A tyrosine on a β-strand of the target, the ChsH2 rubredoxin-like zinc ribbon domain-containing protein from Sulfolobaceae, marks a site that also takes in an aromatic loop and the N-terminal helix. The binder is a helical minibinder of 67 residues. All structures and outcomes are computed, and none is measured by experiment.

Target sequence: MNLNEIIQTYYEYFNKEKLPYIKCTNCGHVFYYPRAICPKCLSKKLLIMESKGEGEIYSETKFVNEKGQVTIVGLIKLEEGFMIYANILTNRLEDVSMNKKVKVKFKEVIKEQKFPFFTTIS

Starting binder, the first parent sequence: DRLKEFYIVHFPPNAPEILNSPNYDKIMKEIDKFYDKVYEGGLYDDPKKVLEEIKKTLQKISKIINQ

The two are predicted to dock like this:
Amino acid sequence: MNLNEIIQTYYEYFNKEKLPYIKCTNCGHVFYYPRAICPKCLSKKLLIMESKGEGEIYSETKFVNEKGQVTIVGLIKLEEGFMIYANILTNRLEDVSMNKKVKVKFKEVIKEQKFPFFTTIS
Amino acid sequence: DRLKEFYIVHFPPNAPEILNSPNYDKIMKEIDKFYDKVYEGGLYDDPKKVLEEIKKTLQKISKIINQ
């Protein structure tokens, strides 16, 4: 499977409200960022997996965009052992902190194309 | 295409505005700079620096869209 096929598969997963990740079957490394070669051992033996979409905030940054909206970007550690940089949605900024539990949610940002976001959970 | 990869990794709240911007080429240059710094330039190992670079890139893109 080449890189373009992996990216296409990711977009298909998003529309099905599934969070994909990659597992290297040679060394067991798990990662999110689409690559056609394992970044740890350079093997091409890769399998696309589905995450439960549950994890915790490892680190985050907050900023205000040109429209005055608060945007939160975080590094999320998923229970499967991989990390993802993603937008975090919250009703309250004080609820966003290191180690806070989060779950993936999908939103249609472009016509007929959903993308993953993370929301804090109690 | 780095834009498609950027969407997967960093998710663009302004994806429609990017695709329709008359400044698309300028936006793509900022995305290319981001990838050069983070994935080619050695910032990948420092999550706080990566988060700051994502923030800077999204802010630059937002400004270009609103010019």

## Round 1

The sequence containing K4I, H10W, F11Y and I54F is predicted to bind more loosely and is set aside. In the parent sequence, K4 makes a backbone hydrogen bond to target Y11, H10 grazes target Y85 and N87, F11 rests on target V109 and F117, and I54 meets target V73 and Y85. The variant cannot be placed reliably, so crowding by the larger rings is only a conjecture.

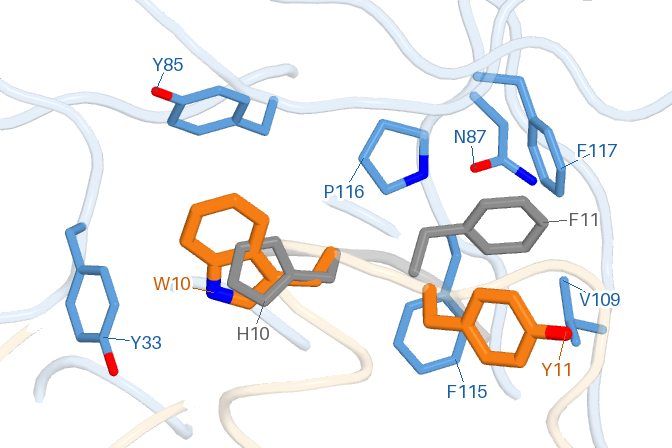
F11Y and H10W near target Y85, N87 and V109, with old side chains gray, new ones orange and target residues blue. Only one of the repeated predictions is pictured each time, with dashes for its possible hydrogen bonds; some don't hold up in repeat predictions, and the text doesn't count them.

## Round 2

With Y7F, V9E, P16E and S62D, predicted affinity rises sharply, and this becomes the parent sequence. Binder position 9 leaves target Y33 to lie along I110 and F115 and hydrogen-bond to Y11, plausibly because glutamate offers a carbon stem with a polar tip. Binder position 16 moves from target V109 to I110, and position 7 releases target F115. Binder D62 bonds to the backbone of target E66, a residue serine only brushed, despite their like charges. No change can be credited alone.

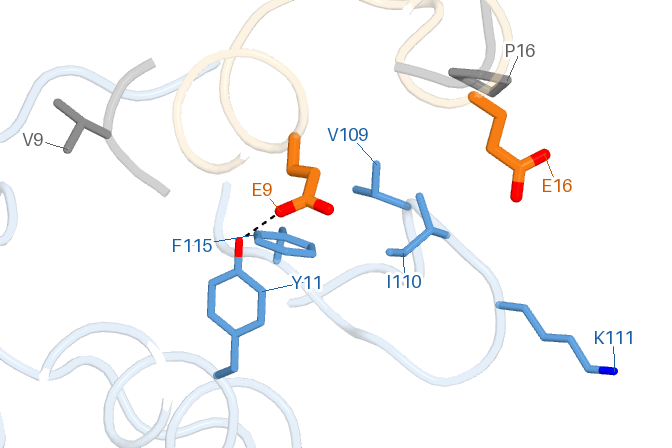
V9E and P16E near target Y11, I110 and F115, with the old binder laid onto the new pose.

## Round 3

F11S, E16P and L58M, when placed in the parent sequence, shift predicted binding very unfavorably and are dropped. Binder S11 keeps the backbone bond to target N87 but loses the ring's packing against target Y33, V73 and Y85, probably leaving that patch uncovered. Binder P16 gives up target I110. Binder M58 reaches beyond target F63 to T71 and V73, apparently without compensating.

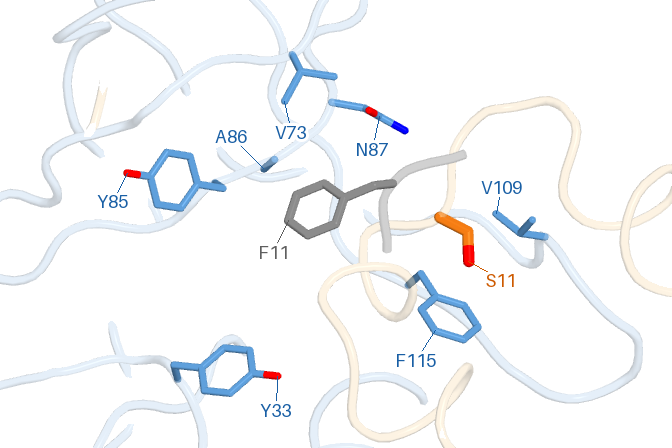
F11S beside target Y33, V73, Y85 and N87.

## Round 4

Incorporating L3F, V50H and E52Y is expected to reduce affinity, so the parent sequence stands. Binder L3 nestles among target L3, I7 and P34, and binder E52 hydrogen-bonds to target T61, but neither replacement finds a stable partner. Binder H50 adds a hydrogen bond to target Y85, yet the pose shifts and binder F6 leaves target Y10, Y11 and F14.

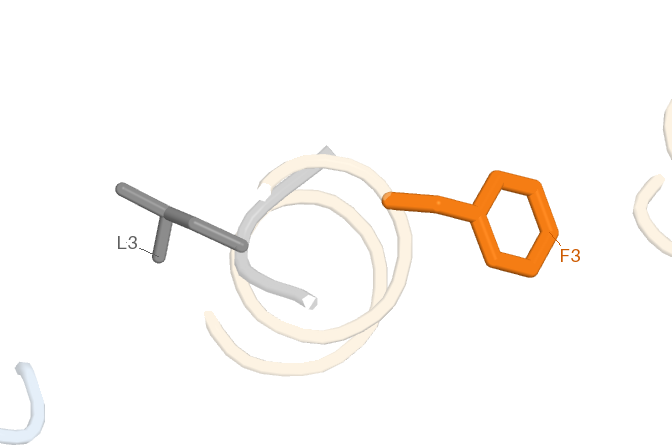
L3F, with the old binder laid onto the new pose and no target residue near enough to draw.

## Round 5

The sequence containing R2F, F11Y, K55E and D62S is predicted to bind far more loosely and is rejected. The original residues touch target I7, the Y85 patch, T61 and K62, and E66, respectively, while the variant has no dependable pose. F11Y has now accompanied such a result twice, hinting that a hydroxyl suits this position poorly.

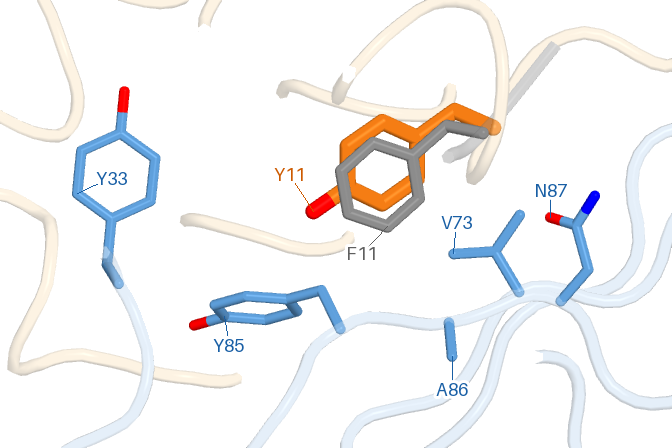
F11Y beside target Y33, V73 and Y85.

## Round 6

With E9P, H10Q and F11I, computed affinity falls steeply, and the parent sequence is kept. Binder P9 loses the hydrogen bond to target Y11 and may distort the first helix, since proline lacks a backbone NH. In the shifted pose, binder Q10 retains target N87 and F115 but not Y32, F14 or P116, and binder I11 leaves the target's Y85 patch for T71.

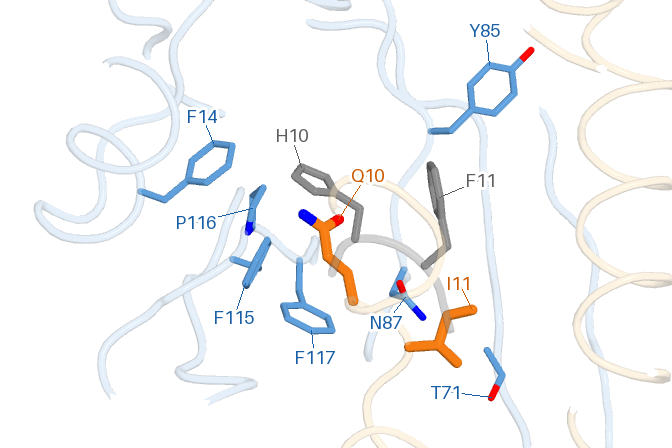
H10Q and F11I near target T71, Y85, N87 and F115.

## Round 7

E9I, E16M and K48S, introduced into the parent sequence, shift modelled binding unfavorably and are not retained. Binder I9 cannot reproduce glutamate's hydrogen bond to target Y11 and loses its packing too. Binder S48 seems too short to reach target Y58 and S59 as lysine does, while binder M16 still meets target I110.

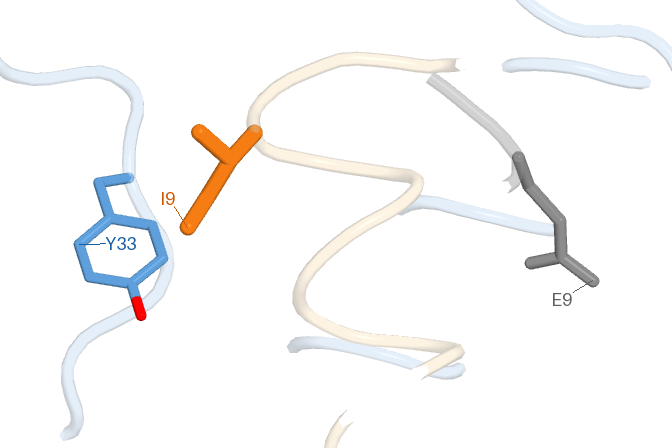
E9I near target Y33, with the old binder laid onto the new pose.

## Round 8

Incorporating R2Y, K48R, V50M and K55M is not expected to alter affinity appreciably, and the parent sequence stays. The binder docks differently, however. Its position 2 moves from target I7 to Y58, S59 and M98, position 48 from target Y58 and S59 to F115, and position 55 from target T61 and K62 to I7 and P34. Position 50 remains on target Y85. The tie therefore says little about these side chains in the original pose.

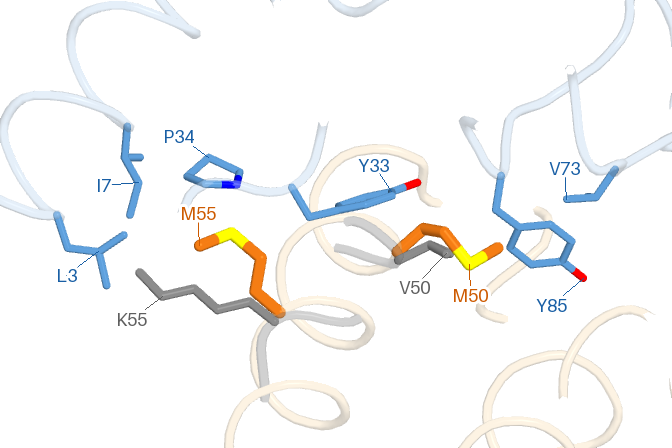
K55M and V50M near target I7, P34 and Y85, with the old binder laid onto the new pose.

## Round 9

The sequence containing R2G, L19K, K48L and D62Q is predicted to bind much more loosely and is discarded. Binder G2 only skims target I7, and glycine may loosen the helix. Binder L48 keeps target Y58 but not S59, and binder Q62 forfeits the bond to the backbone of target E66. Position 19 stays peripheral. Backbone bonds from binder H10 and F11 to target N87 also disappear.

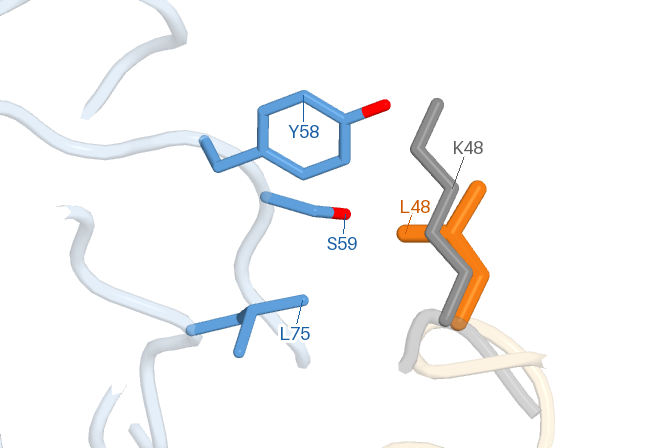
K48L beside target Y58, S59 and L75.

## Round 10

With L3V, F6V, K48T and Q59M, predicted affinity drops greatly, leaving the parent sequence in place. Binder F6 ordinarily fills a pocket of target Y10, Y11, F14, Y32, Y33 and P34, for which valine is probably too small. The binder reorients, bringing both valines onto target L75. Its position 48 trades target Y58 and S59 for V109 and F115, and position 59 trades target F63 for I7.

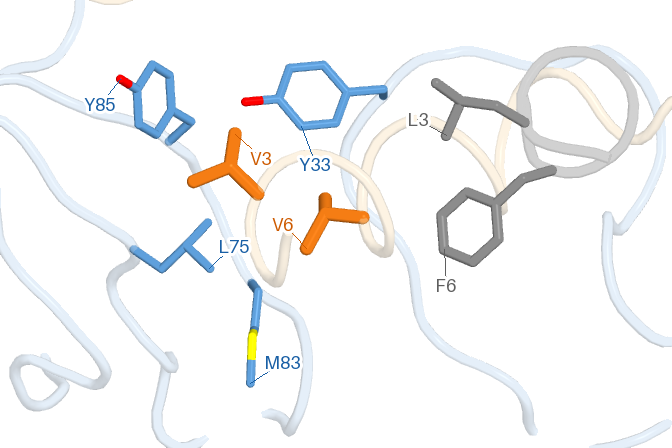
F6V and L3V near target Y33, L75, M83 and Y85, with the old binder laid onto the new pose.

## Round 11

E5H, E9D, E16D and N66T, when placed in the parent sequence, shift computed binding very unfavorably and are dropped. Aspartate is one methylene shorter than glutamate, which may explain why binder D9 exchanges the bond to target Y11 for contact with Y33, and binder D16 scarcely reaches target I110. As the pose shifts, binder H5 takes over target I7 and P34 from binder L3. Binder T66 stays on target E66.

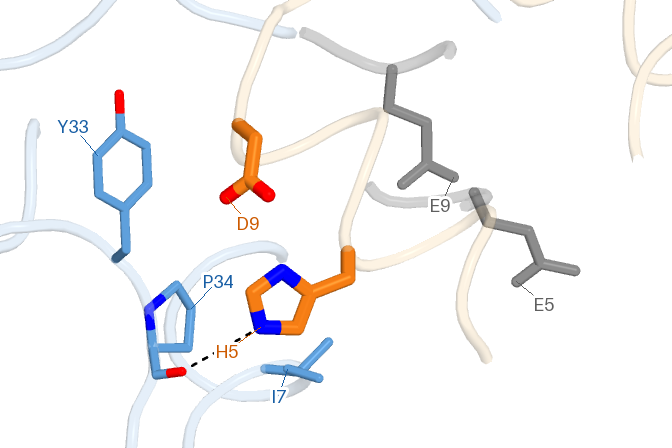
E9D and E5H near target I7, Y33 and P34, with the old binder laid onto the new pose.

## Round 12

Incorporating L3V, D45Y, K48T and V50Y is expected to reduce affinity, and none is kept. Binder position 3 withdraws from target L3, I7 and P34, position 45 loses a salt bridge with target K40, and position 48 leaves target Y58 and S59. Binder Y50 holds target Y85, but the shifted pose draws binder F6 off the target helix.

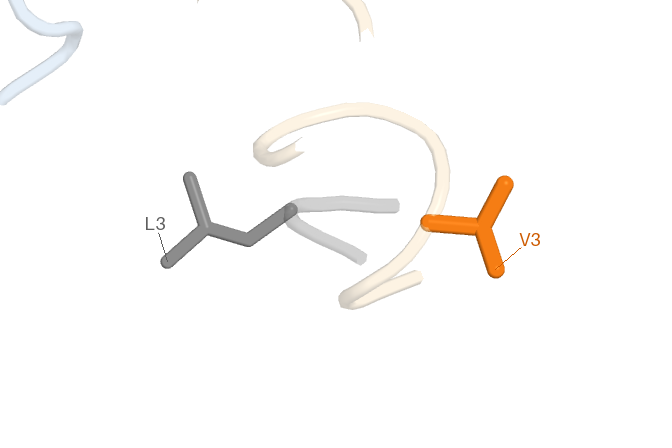
L3V, with the old binder laid onto the new pose and no target residue within drawing range.

## Round 13

The sequence containing L3F, F6I and Q59N is predicted to bind far more loosely and is set aside. Binder I6 touches target I7, Y11 and F14 but no longer the loop from Y32 to P34, suggesting that a ring better spans the pocket. Binder F3 keeps target I7 and swaps target L3 and P34 for Y33, while binder N59 still meets target F63.

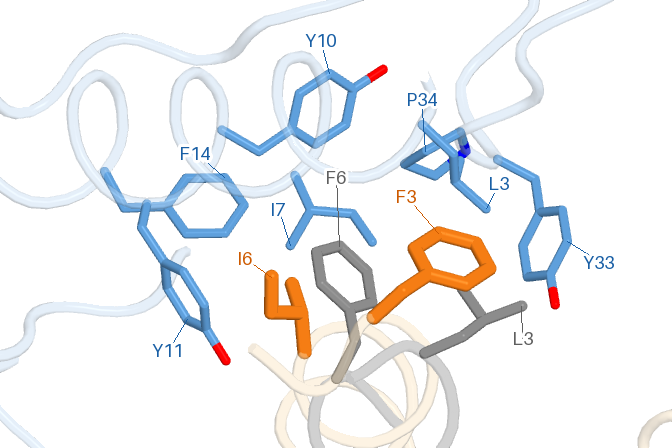
F6I and L3F among target I7, Y11, F14, Y33 and P34.

## Round 14

With H10Q, F11V and P12A, predicted affinity rises, giving a new parent sequence. Binder Q10 preserves histidine's hydrogen bond to target Y32 and adds one to the backbone of target Y85, as befits a flexible amide. Binder V11 releases target Y33 and V73 but keeps Y85 and N87. Binder A12, replacing an unengaged proline, brushes target N87. H10Q also occurs in round 6, so any benefit may depend on its neighbors.

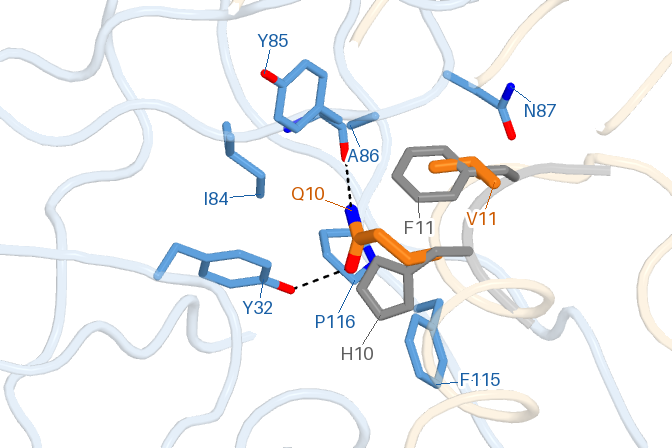
H10Q and F11V near target Y32, Y85, N87 and F115.

## Round 15

L3I, I54E and N66F, introduced into the new parent sequence, shift predicted binding very unfavorably and are rejected. Beforehand, binder L3 covers target I7, Y33 and P34, binder I54 rests on target Y85, and binder N66 meets target E66. No trustworthy pose emerges, although a carboxylate pressed against the ring of target Y85 is a plausible cost.

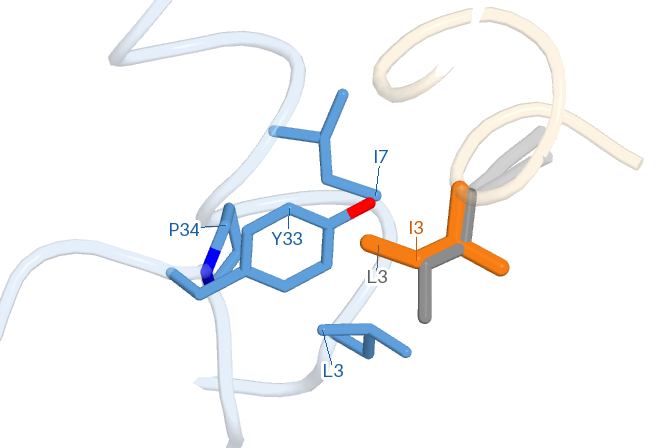
L3I beside target L3, I7, Y33 and P34.

## Round 16

Incorporating L3F, P47R, E52M and K63A is expected to reduce affinity greatly, so the parent sequence stands. Binder F3 loses target P34. Binder R47 stays on target L75 but lacks proline's backbone bond to target Y85, and binder M52 gives up the hydrogen bond to target T61. Position 63 hardly engages either way, so the other changes are likelier causes.

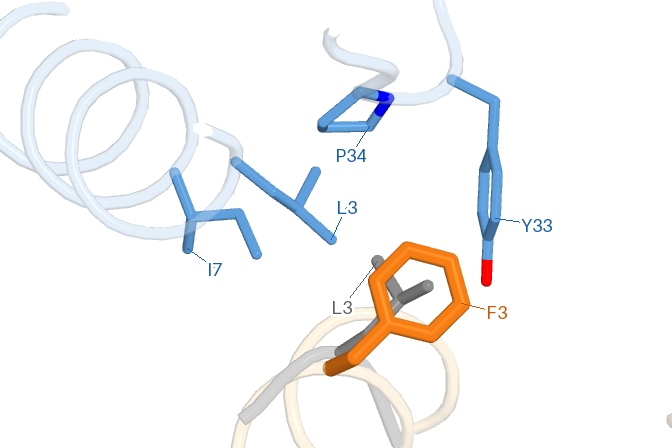
L3F beside target L3, I7, Y33 and P34.

## Round 17

The sequence containing E16Y, K55N, L58I and Q59R is predicted to bind much more loosely and is discarded. In the parent sequence, E16 pairs its backbone with target V109 and lies on target I110, while K55, L58 and Q59 surround target F63. Disturbing that cluster may be costly, but the variant's pose is too uncertain to tell.

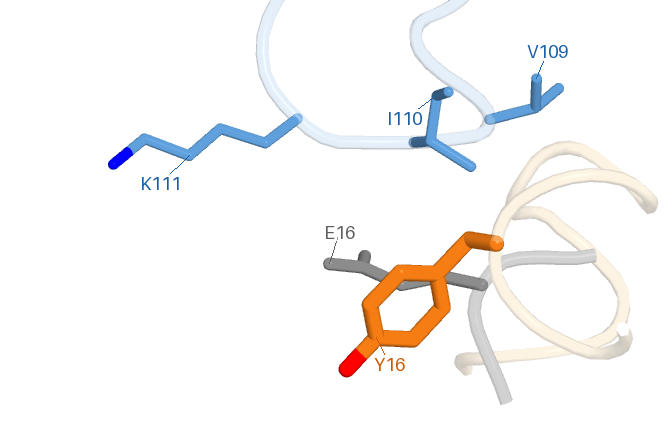
E16Y near target V109, I110 and K111, with the variant laid onto the earlier design's pose.

## The resulting design

The best design comes from round 14 and is predicted to bind far more tightly than the start, with a confidently modelled interface. It carries Y7F, V9E, H10Q, F11V, P12A, P16E and S62D.

Final sequence: DRLKEFFIEQVAPNAEEILNSPNYDKIMKEIDKFYDKVYEGGLYDDPKKVLEEIKKTLQKIDKIINQ

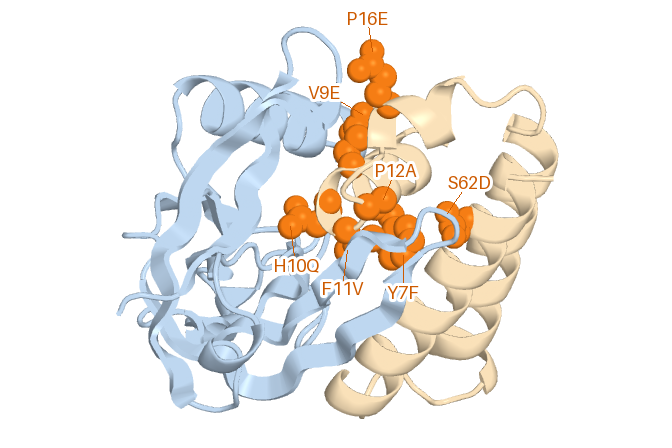
The whole final complex, with the target pale blue, the binder pale orange and side chains that differ from the start as orange spheres.

Because changes always come in groups, preferences at single positions are inferences. On the binder's first helix, the predictions favor leucine at 3 against target I7 and P34, and phenylalanine at 6 in the aromatic pocket. They favor glutamate at 9 and glutamine at 10, hydrogen-bonding to target Y11 and Y32, followed by nonpolar valine at 11 on target Y85. Glutamate at 16 covers target I110.

On the last helix, they favor keeping P47, V50, L51 and I54 around target Y85, and K55, L58 and Q59 around target F63. Binder K48 reaches target Y58, while binder E52 and D62 hydrogen-bond to target T61 and the backbone of target E66.

The predictions disfavor combinations with aromatic or β-branched residues at binder position 3, smaller residues at 6, proline, isoleucine or aspartate at 9, hydroxyl-bearing residues at 11, or glutamate at 54.